# Substitutions in a minibinder against a Chloroflexota thiamine diphosphokinase

The starting design is a 72-residue minibinder modelled against thiamine diphosphokinase from an unclassified Chloroflexota bacterium, possibly a single domain of that enzyme. Structures and outcomes alike come from computer prediction, and none has been measured in a laboratory.

Target: MHLLVGDLDSLPLADAAALAAEQVPIRRVPAEKDDTDLELALAYALADGPGPVIICGALGGRTDHLLANVLLLARPDLAGRDIVLADAAETVRLLIAPRPDGGPAQAALPGAAGDPLTLLPLGADAEGVSTAGLYYPLADETLHEGRARGVSNVFTEARAHVTLRRGRLLLIHTAA

Starting design: MKFKIIFDKFEQGKFGFIPEKISDNELKIQFFNKDYKKDMEIIKKYLKRVSKEMGVKFEFKEKKNVLYVYQQ

Backbone model:
């Protein structure tokens, strides 16, 4: 298990001396911009190895921060990386296809029957969407950006699988 | 299993905590806010979600303002 801590400026000053005794790698970042702290933490995590990165606390609170965090996943240099935004009840992933190797993007999602799953095209139509383990099957379909068709789905099993041939597709999983 | 967790503090309040990796299967999290029990419960909820996403099991032990997290 690897754990990265964000900006130290969010810690109470009265307890700063207690932090010096901890064994956790705490990176000091320049106090330039608050919205760059997640970007720096993510860059560090991605440079530290190929495994999945789970970003907790990124979905609650203000809508503008939520949207900024979701749009962060759309950066082209993150294509092919496994990054999950999470809170207690929801996760958000972004599939970007084609992958750097030219193949389709895919996600295998653990869940439970009855869990909602929302599929949202981002920035363009999502082409070649195929699903398994969901109530509304999609087989090599185009989901059009800004339209409701195909967006809402539900787990029928303990796992769902989504494949995307071209575009960007948000996967929003809510625990029932 | 190898994965990475980032705790992104959000606008609803500052979490005052420091995680420490004790071993590959043990994490110690020390909380500093006066209402640390509320913060501790939120962090446990996040870790329960990570448990589901990654297929791992966590056990939690609380001692005052410290949360010990054990991966099975």
């Amino acid at each position: 298990m690897h754990l990265l801590v964000g900006d130290l400026d969010s810690l109470p000053l009265a307890d700063a001396a207690a932090l010096a005794a901890e064994q956790v790698p705490i990176r000091r970042v320049p106090a330039e911009k608050d919205d760059t702290d997640l970007e720096l933490a993510l860059a560090y995590a991605l440079a530290d190895g190929p495994g999945p990165v789970i970003i907790c606390g990124a979905l609650g609170g203000r809508t503008d921060h939520l949207l900024a965090n979701v749009l962060l996943l759309a950066r082209p240099d993150l294509a092919g990386r496994d990054i999950v935004l999470a809170d207690a009840a929801e996760t958000v992933r972004l599939l970007i296809a084609p992958r750097p190797d030219g193949g389709p993007a895919q996600a295998a999602l653990p869940g439970a029957a009855g869990d909602p799953l929302t599929l949202l095209p981002l920035g363009a139509d999502a082409e070649g969407v195929s699903t398994a383990g969901l109530y509304y099957p999609l087989a090599d379909e185009t989901l059009h950006e800004g339209r409701a068709r195909g967006v809402s789905n539900v787990f029928t099993e303990a796992r769902a699988h989504v494949t995307l041939r071209r575009g960007r597709l948000l996967l929003i999983h809510t625990a029932a | 299993m190898k994965f990475k967790i980032i705790f992104d503090k959000f606008e609803q309040g500052k979490f005052g905590f420091i995680p420490e990796k004790i071993s590959d299967n043990e994490l110690k999290i020390q909380f500093f806010n006066k209402d640390y029990k509320k913060d501790m419960e939120i962090i446990k909820k996040y870790l329960k979600r990570v448990s589901k996403e990654m297929g791992v099991k966590f056990e939690f032990k609380e001692k005052k303002n410290v949360l010990y997290v054990y991966q099975q």

Binder residues F3 to D8, centered on the first strand, form backbone hydrogen bonds with target H2 and L4 on one side and target P52, I54 and C56 on the other. The binder's second helix covers target I54 and reaches A88 and T91, while binder E53 forms a salt bridge with target R93.

Each step modifies the best design so far, and only improvements are carried forward.

## Step 1: E20N

Taken on its own, E20N appears to disfavor binding in the model. Binder E20, in the second strand, only grazes target V24, whereas asparagine rests against target P12. That contact may not make up for the lost charge or length.

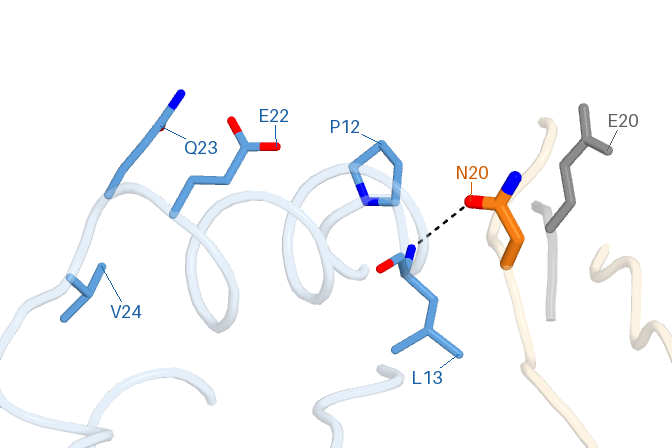
E20N near target P12 and V24, with the old side chain gray, the new one orange and target residues blue. Here and below, any dashes link polar atoms that lie close in one sampled model; the text goes by what most predictions agree on, which may be fewer bonds.

## Step 2: F17V

Introduced into the best design so far, F17V is predicted to loosen binding greatly. Binder F17, also in the second strand, has no consistent target contact, yet the valine variant cannot be placed reliably. The ring may support the binder's own fold.

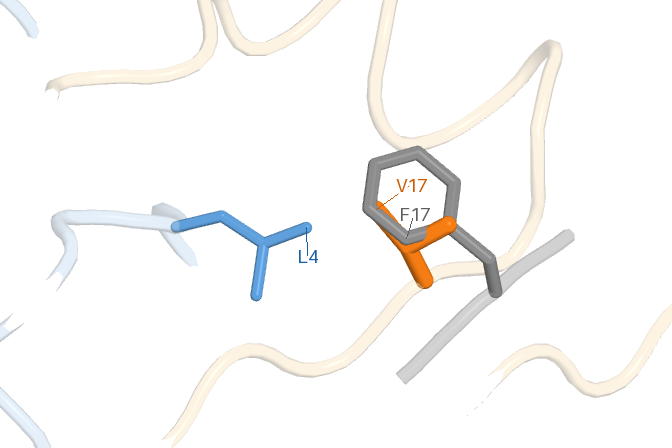
F17V with target L4.

## Step 3: I5T

With I5T present, the binder's hold is expected to loosen sharply. Binder I5, in the first strand, lies against target L3 and makes backbone hydrogen bonds to target H2 and L4. The variant has no dependable pose. Threonine keeps the branching that suits a strand, so its smaller size and polar hydroxyl are the likely problems.

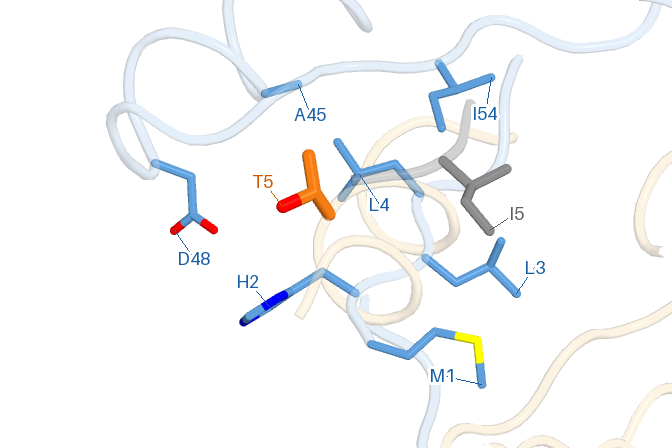
I5T laid onto the earlier design's pose, with target H2, L3, L4 and I54.

## Step 4: K2D

With K2D included, the binder is predicted to outbind the best design so far, and the substitution is kept. In the binder's N-terminal loop, lysine brushes target H2, G51 and P52, and aspartate brushes target M1, G51 and P52. Elsewhere, binder I5 and E53 gain contact with target I54, and binder K9 with target D34. The benefit may come from better overall seating, since position 2 itself contributes little contact.

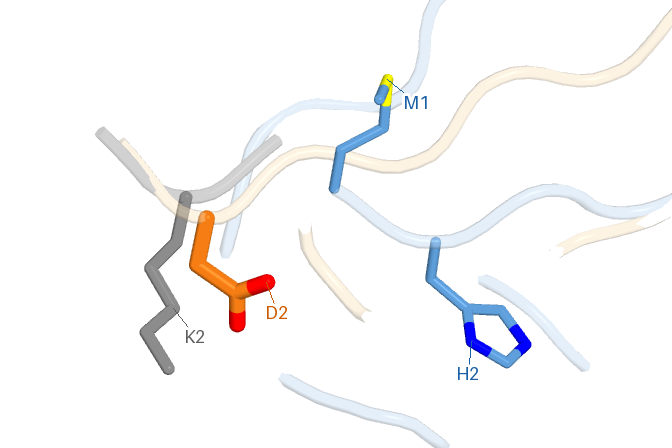
K2D with target M1 and H2.

## Step 5: F7E/F32P

Compared with the best design so far, F7E/F32P is predicted to bind far worse. Binder F7, in the first strand, packs against target L3 and C56, while binder F32, in a loop, skims target L13. No reliable complex emerges. Placing a charge among nonpolar residues and restricting a loop with proline could each be costly, and this step cannot separate them.

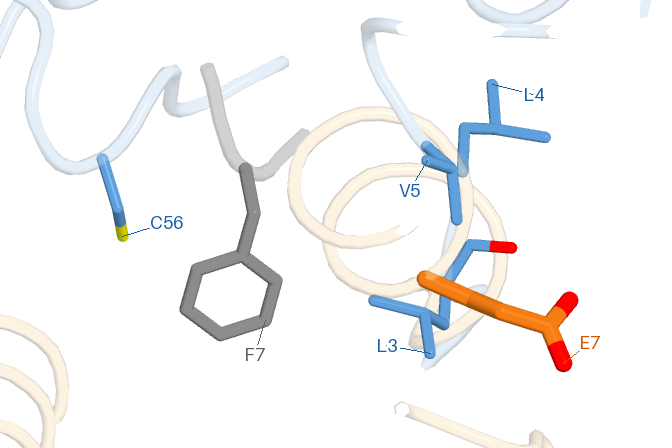
F7E laid onto the earlier design's pose, with target L3, V5 and C56.

## Step 6: D8N

Predicted affinity after D8N stands about level with that of the best design so far, and aspartate stays. Just past the binder's first strand, both residues form a backbone hydrogen bond with target C56. Asparagine adds contact with target L38 and G57 and a hydrogen bond to the G57 backbone, while binder K9 loses target D34. The charge at position 8 seems dispensable.

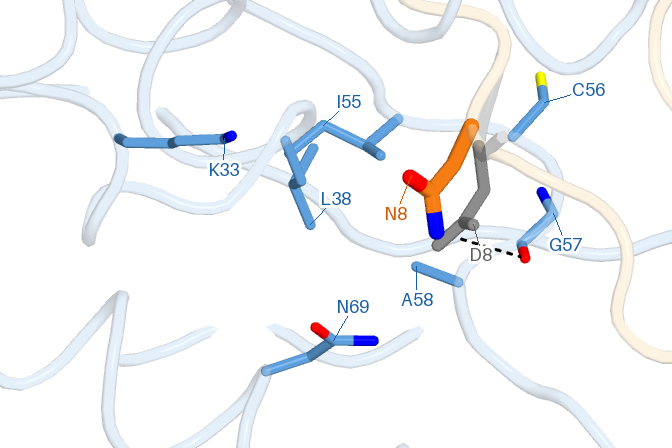
D8N with target L38, C56 and G57.

## Step 7: M54L

By itself, M54L appears to weaken predicted binding. Both side chains pack from the binder's second helix against target P52 and I54. However, binder I5 loses target M1 and I54, and binder K9 loses target D34. Flexible methionine may fit here in a way that branched leucine cannot without disturbing its neighbors.

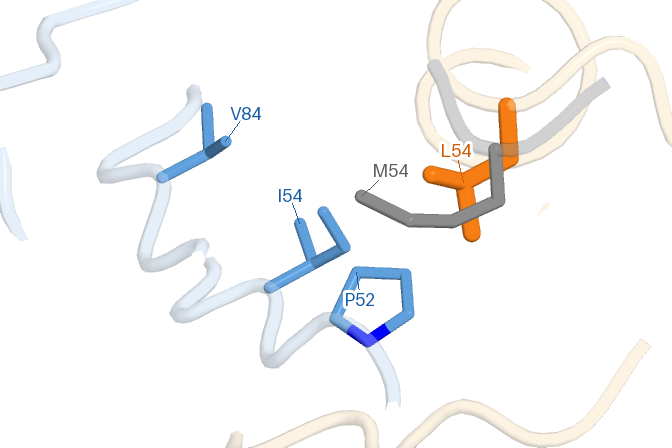
M54L with target P52, I54 and V84.

## Step 8: R49K

Built into the best design so far, R49K greatly loosens modelled binding. Binder R49, in the second helix, lies against target A88 and T91 and donates a hydrogen bond to the A88 backbone. With lysine the pose becomes uncertain. Because the charge is conserved, arginine's reach and flat hydrogen-bonding group are probably what matter.

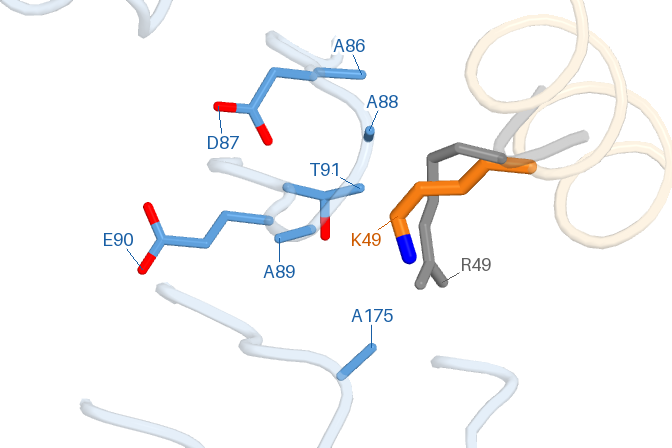
R49K with target D87, A88 and T91.

## Step 9: Q30A

Once Q30A is present, the binder's hold is predicted to loosen. Neither residue at this position in the binder's third strand touches the target consistently, so the contacts offer no explanation. Alanine's weaker preference for strands is one possibility.

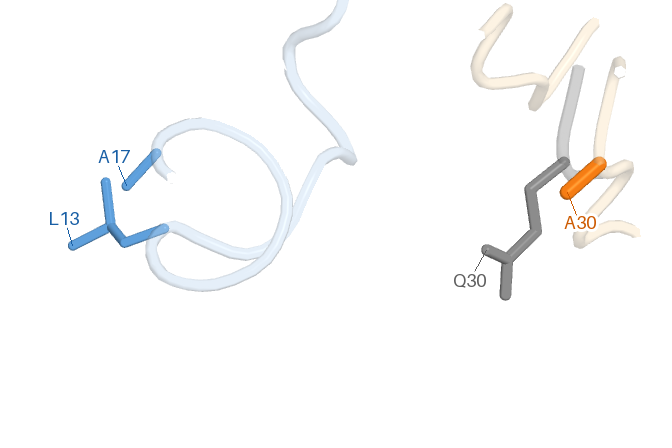
Q30A with target L13 and A17.

## Step 10: F7K

Carrying F7K, the binder is expected to fall far short of the best design so far. The ring that lay against target L3 and C56 is gone, and no trustworthy pose remains. This time position 7 changes alone. Together with step 5, the result suggests that this nonpolar site suits neither sign of charge.

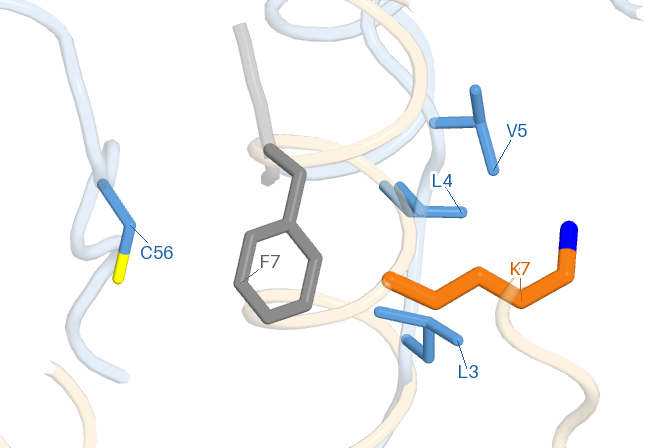
F7K laid onto the earlier design's pose, with target L3, V5 and C56.

## Step 11: Q12N

Set against the best design so far, Q12N is predicted to bind worse. Binder Q12, in the first helix, lightly touches target V5, G6, D7 and S10, and the shorter asparagine keeps none of these contacts. Binder F17 and I29 gain target V5 and L3, respectively, but all the contacts gained in step 4 disappear. Glutamine's length may help position the binder.

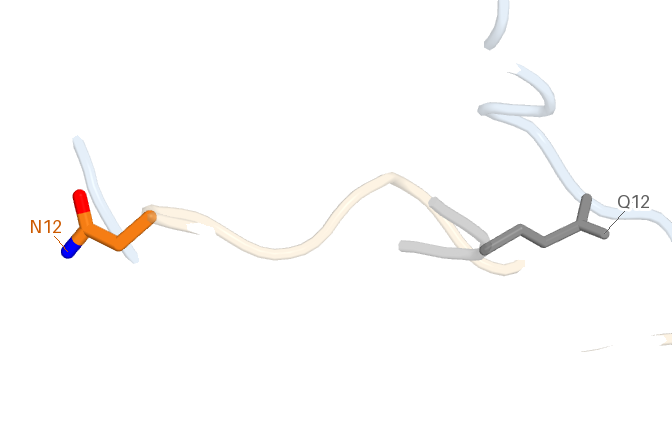
Q12N with the old binder laid onto the new pose and no target residue near enough to draw.

## Step 12: I5F/F7M

Computed affinity after I5F/F7M stands far below that of the best design so far. Binder I5 had contacted target M1, L3 and I54, and binder F7 target L3 and C56. The variant cannot be positioned with confidence. Both replacements are hydrophobic, so shape seems to matter as well, although neither can be singled out.

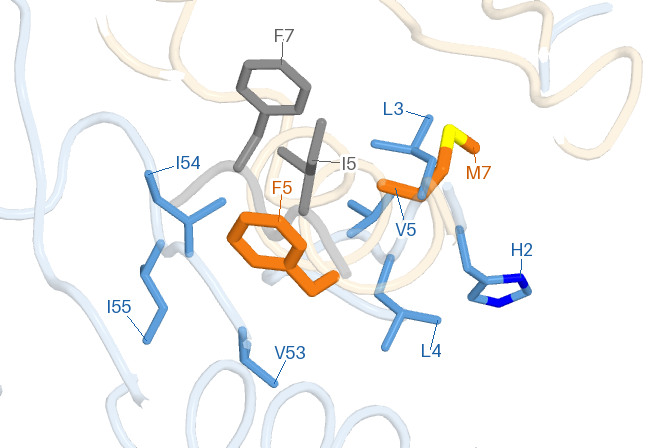
I5F/F7M laid onto the earlier design's pose, with target L3, L4, V5 and I54.

## Step 13: F3I/P19V

Taken together, F3I/P19V appears to disfavor binding strongly in the model. Just before the binder's first strand, isoleucine keeps the backbone hydrogen bond to target H2 but loses phenylalanine's packing against target M1 and P52. In the second strand, valine retains target L3 but loses proline's contact with target V5.

Binder F17 picks up target V5, and binder F15 gains a backbone hydrogen bond to target S10, but binder D2 approaches the like-charged target D48. Lost packing and repulsion may both contribute, and the two substitutions' shares are unknown.

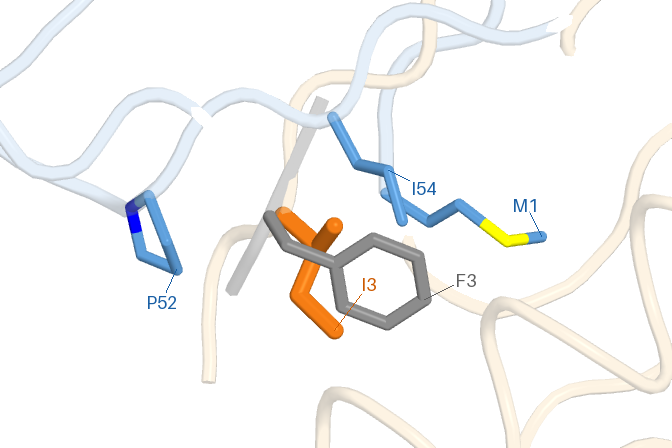
F3I with target M1, P52 and I54.

## Step 14: Y46F

Added to the best design so far, Y46F is predicted to loosen binding. Both rings reach from the binder's second helix to target C56, G57, D87 and A88, and binder K52 gains target G111. These contacts do not explain the decline, though the hydroxyl may suit the polar surroundings of target D87.

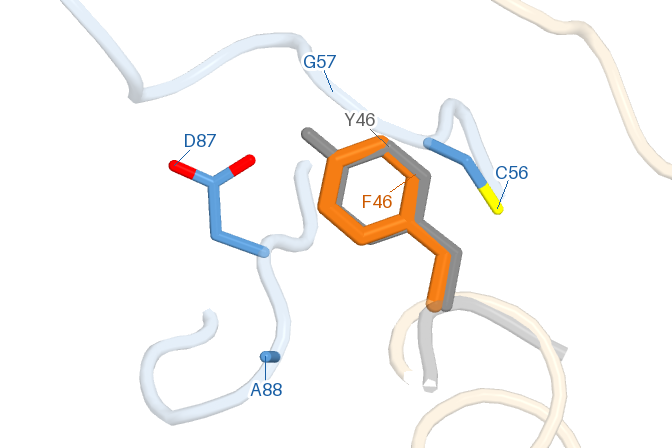
Y46F with target C56, G57, D87 and A88.

## Step 15: K4Y

Provided K4Y is present, the binder's hold is expected to tighten, and the substitution joins K2D. Lysine, in the binder's first strand, contacts target H2, A45, D48 and V53. Tyrosine keeps these and the backbone pairing, adds target L4, G49 and G51, and hydrogen-bonds to target D48 and the G49 backbone. The ring probably fills the site better while its hydroxyl satisfies the polar rim.

Binder F3, I5 and I6 also gain target I54, C56 and L38, respectively, while binder I5 loses target M1 and binder Y46 loses target C56.

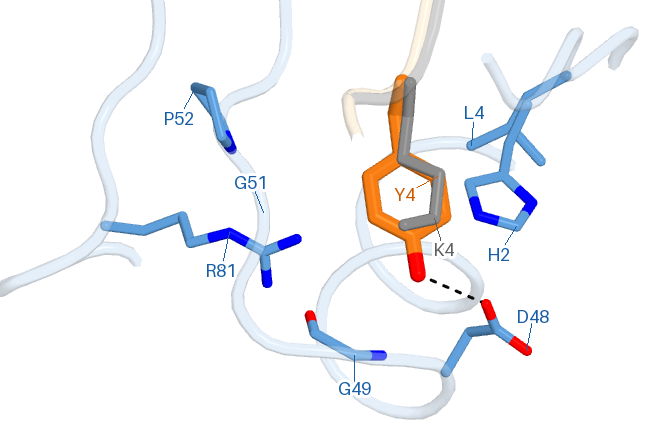
K4Y with target H2, L4, D48 and G49.

## Step 16: E20Q

With E20Q included, the binder is predicted to underperform the best design so far by a wide margin. Binder E20 only skims target L3, and glutamine makes no consistent contact. The pose shifts, and binder F3, Y4 and I5 lose target I54, L4 and C56, respectively. Since both amides tried here fare worse, the negative charge may matter, perhaps within the binder itself.

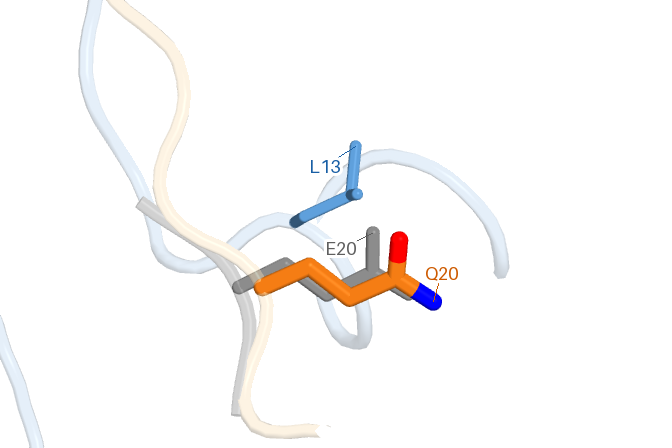
E20Q with the old binder laid onto the new pose, near target L13.

## Step 17: K52L

Assessed against the best design so far, K52L has weaker predicted binding. Binder K52, in the second helix, reaches target P110 and G111, whereas leucine reaches only P110. Binder F3 and I5 lose target I54 and C56, and binder Q71 loses its hydrogen bond to the target M1 backbone. A long, polar side chain may suit this target loop better.

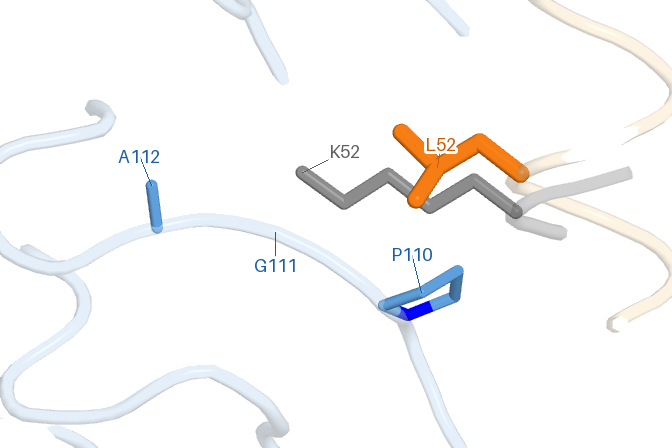
K52L with target P110, G111 and A112.

## Step 18: E11I/K21Q

Predicted affinity after E11I/K21Q stands above that of the best design so far, and both are kept. In the binder's first helix, isoleucine extends glutamate's contact with target G57 to C56. In the second strand, glutamine keeps lysine's contact with target L3, adds target H2, and hydrogen-bonds to the target M1 and L3 backbone. Binder D8 gains target A58, while binder I6 loses target L42. Added packing and hydrogen bonding are both plausible causes, but neither substitution is tested alone.

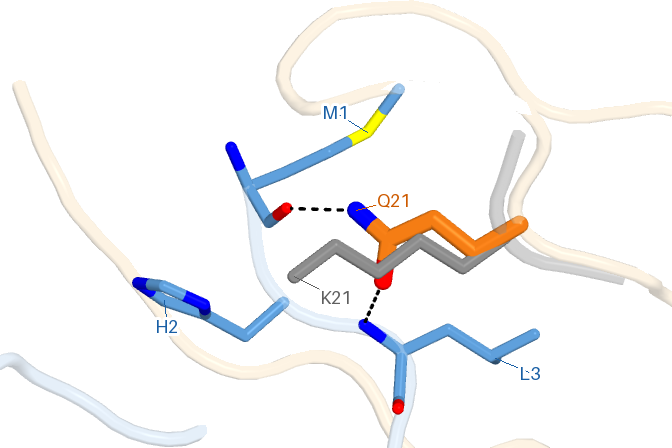
K21Q with target M1, H2 and L3.

## The final design

The best design overall carries K2D/K4Y/E11I/K21Q. It is predicted to bind far better than the starting design, and its interface is modelled with confidence.

Final design: MDFYIIFDKFIQGKFGFIPEQISDNELKIQFFNKDYKKDMEIIKKYLKRVSKEMGVKFEFKEKKNVLYVYQQ

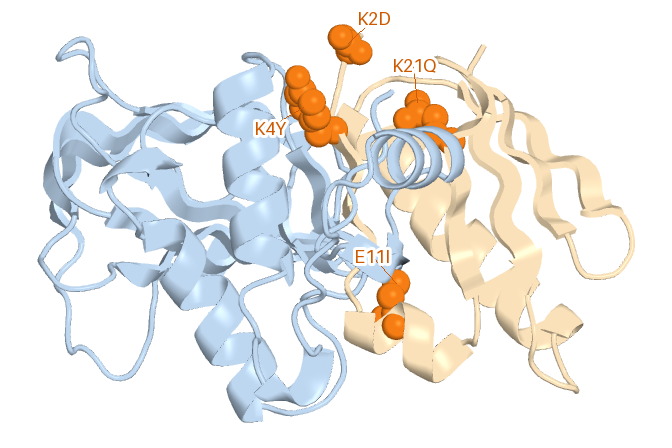
The final complex, with the target pale blue, the binder pale orange and side chains that differ from the start as orange spheres.

## What the predictions favor

The predictions favor a binder strand paired with target H2 and L4 on one side and P52 to C56 on the other, with closely fitting nonpolar side chains. Binder I5 and F7 cover target L3 and C56, flanked by F3 and I6, while tyrosine at binder position 4 combines packing with hydrogen bonds near target D48.

In the binder's second helix, they favor tyrosine at 46, arginine at 49 for the target A88 backbone, lysine at 52 and methionine at 54, with E53 paired to target R93. Aspartate is preferred to lysine at binder position 2, I11 and Q21 are supported as a pair, and position 8 accepts aspartate or asparagine.

They disfavor polar or charged replacements at binder positions 5 and 7, amides at 20, and smaller side chains at 12, 17 and 30. Against this target, even conservative substitutions, or changes to residues with little direct contact, can cost predicted affinity.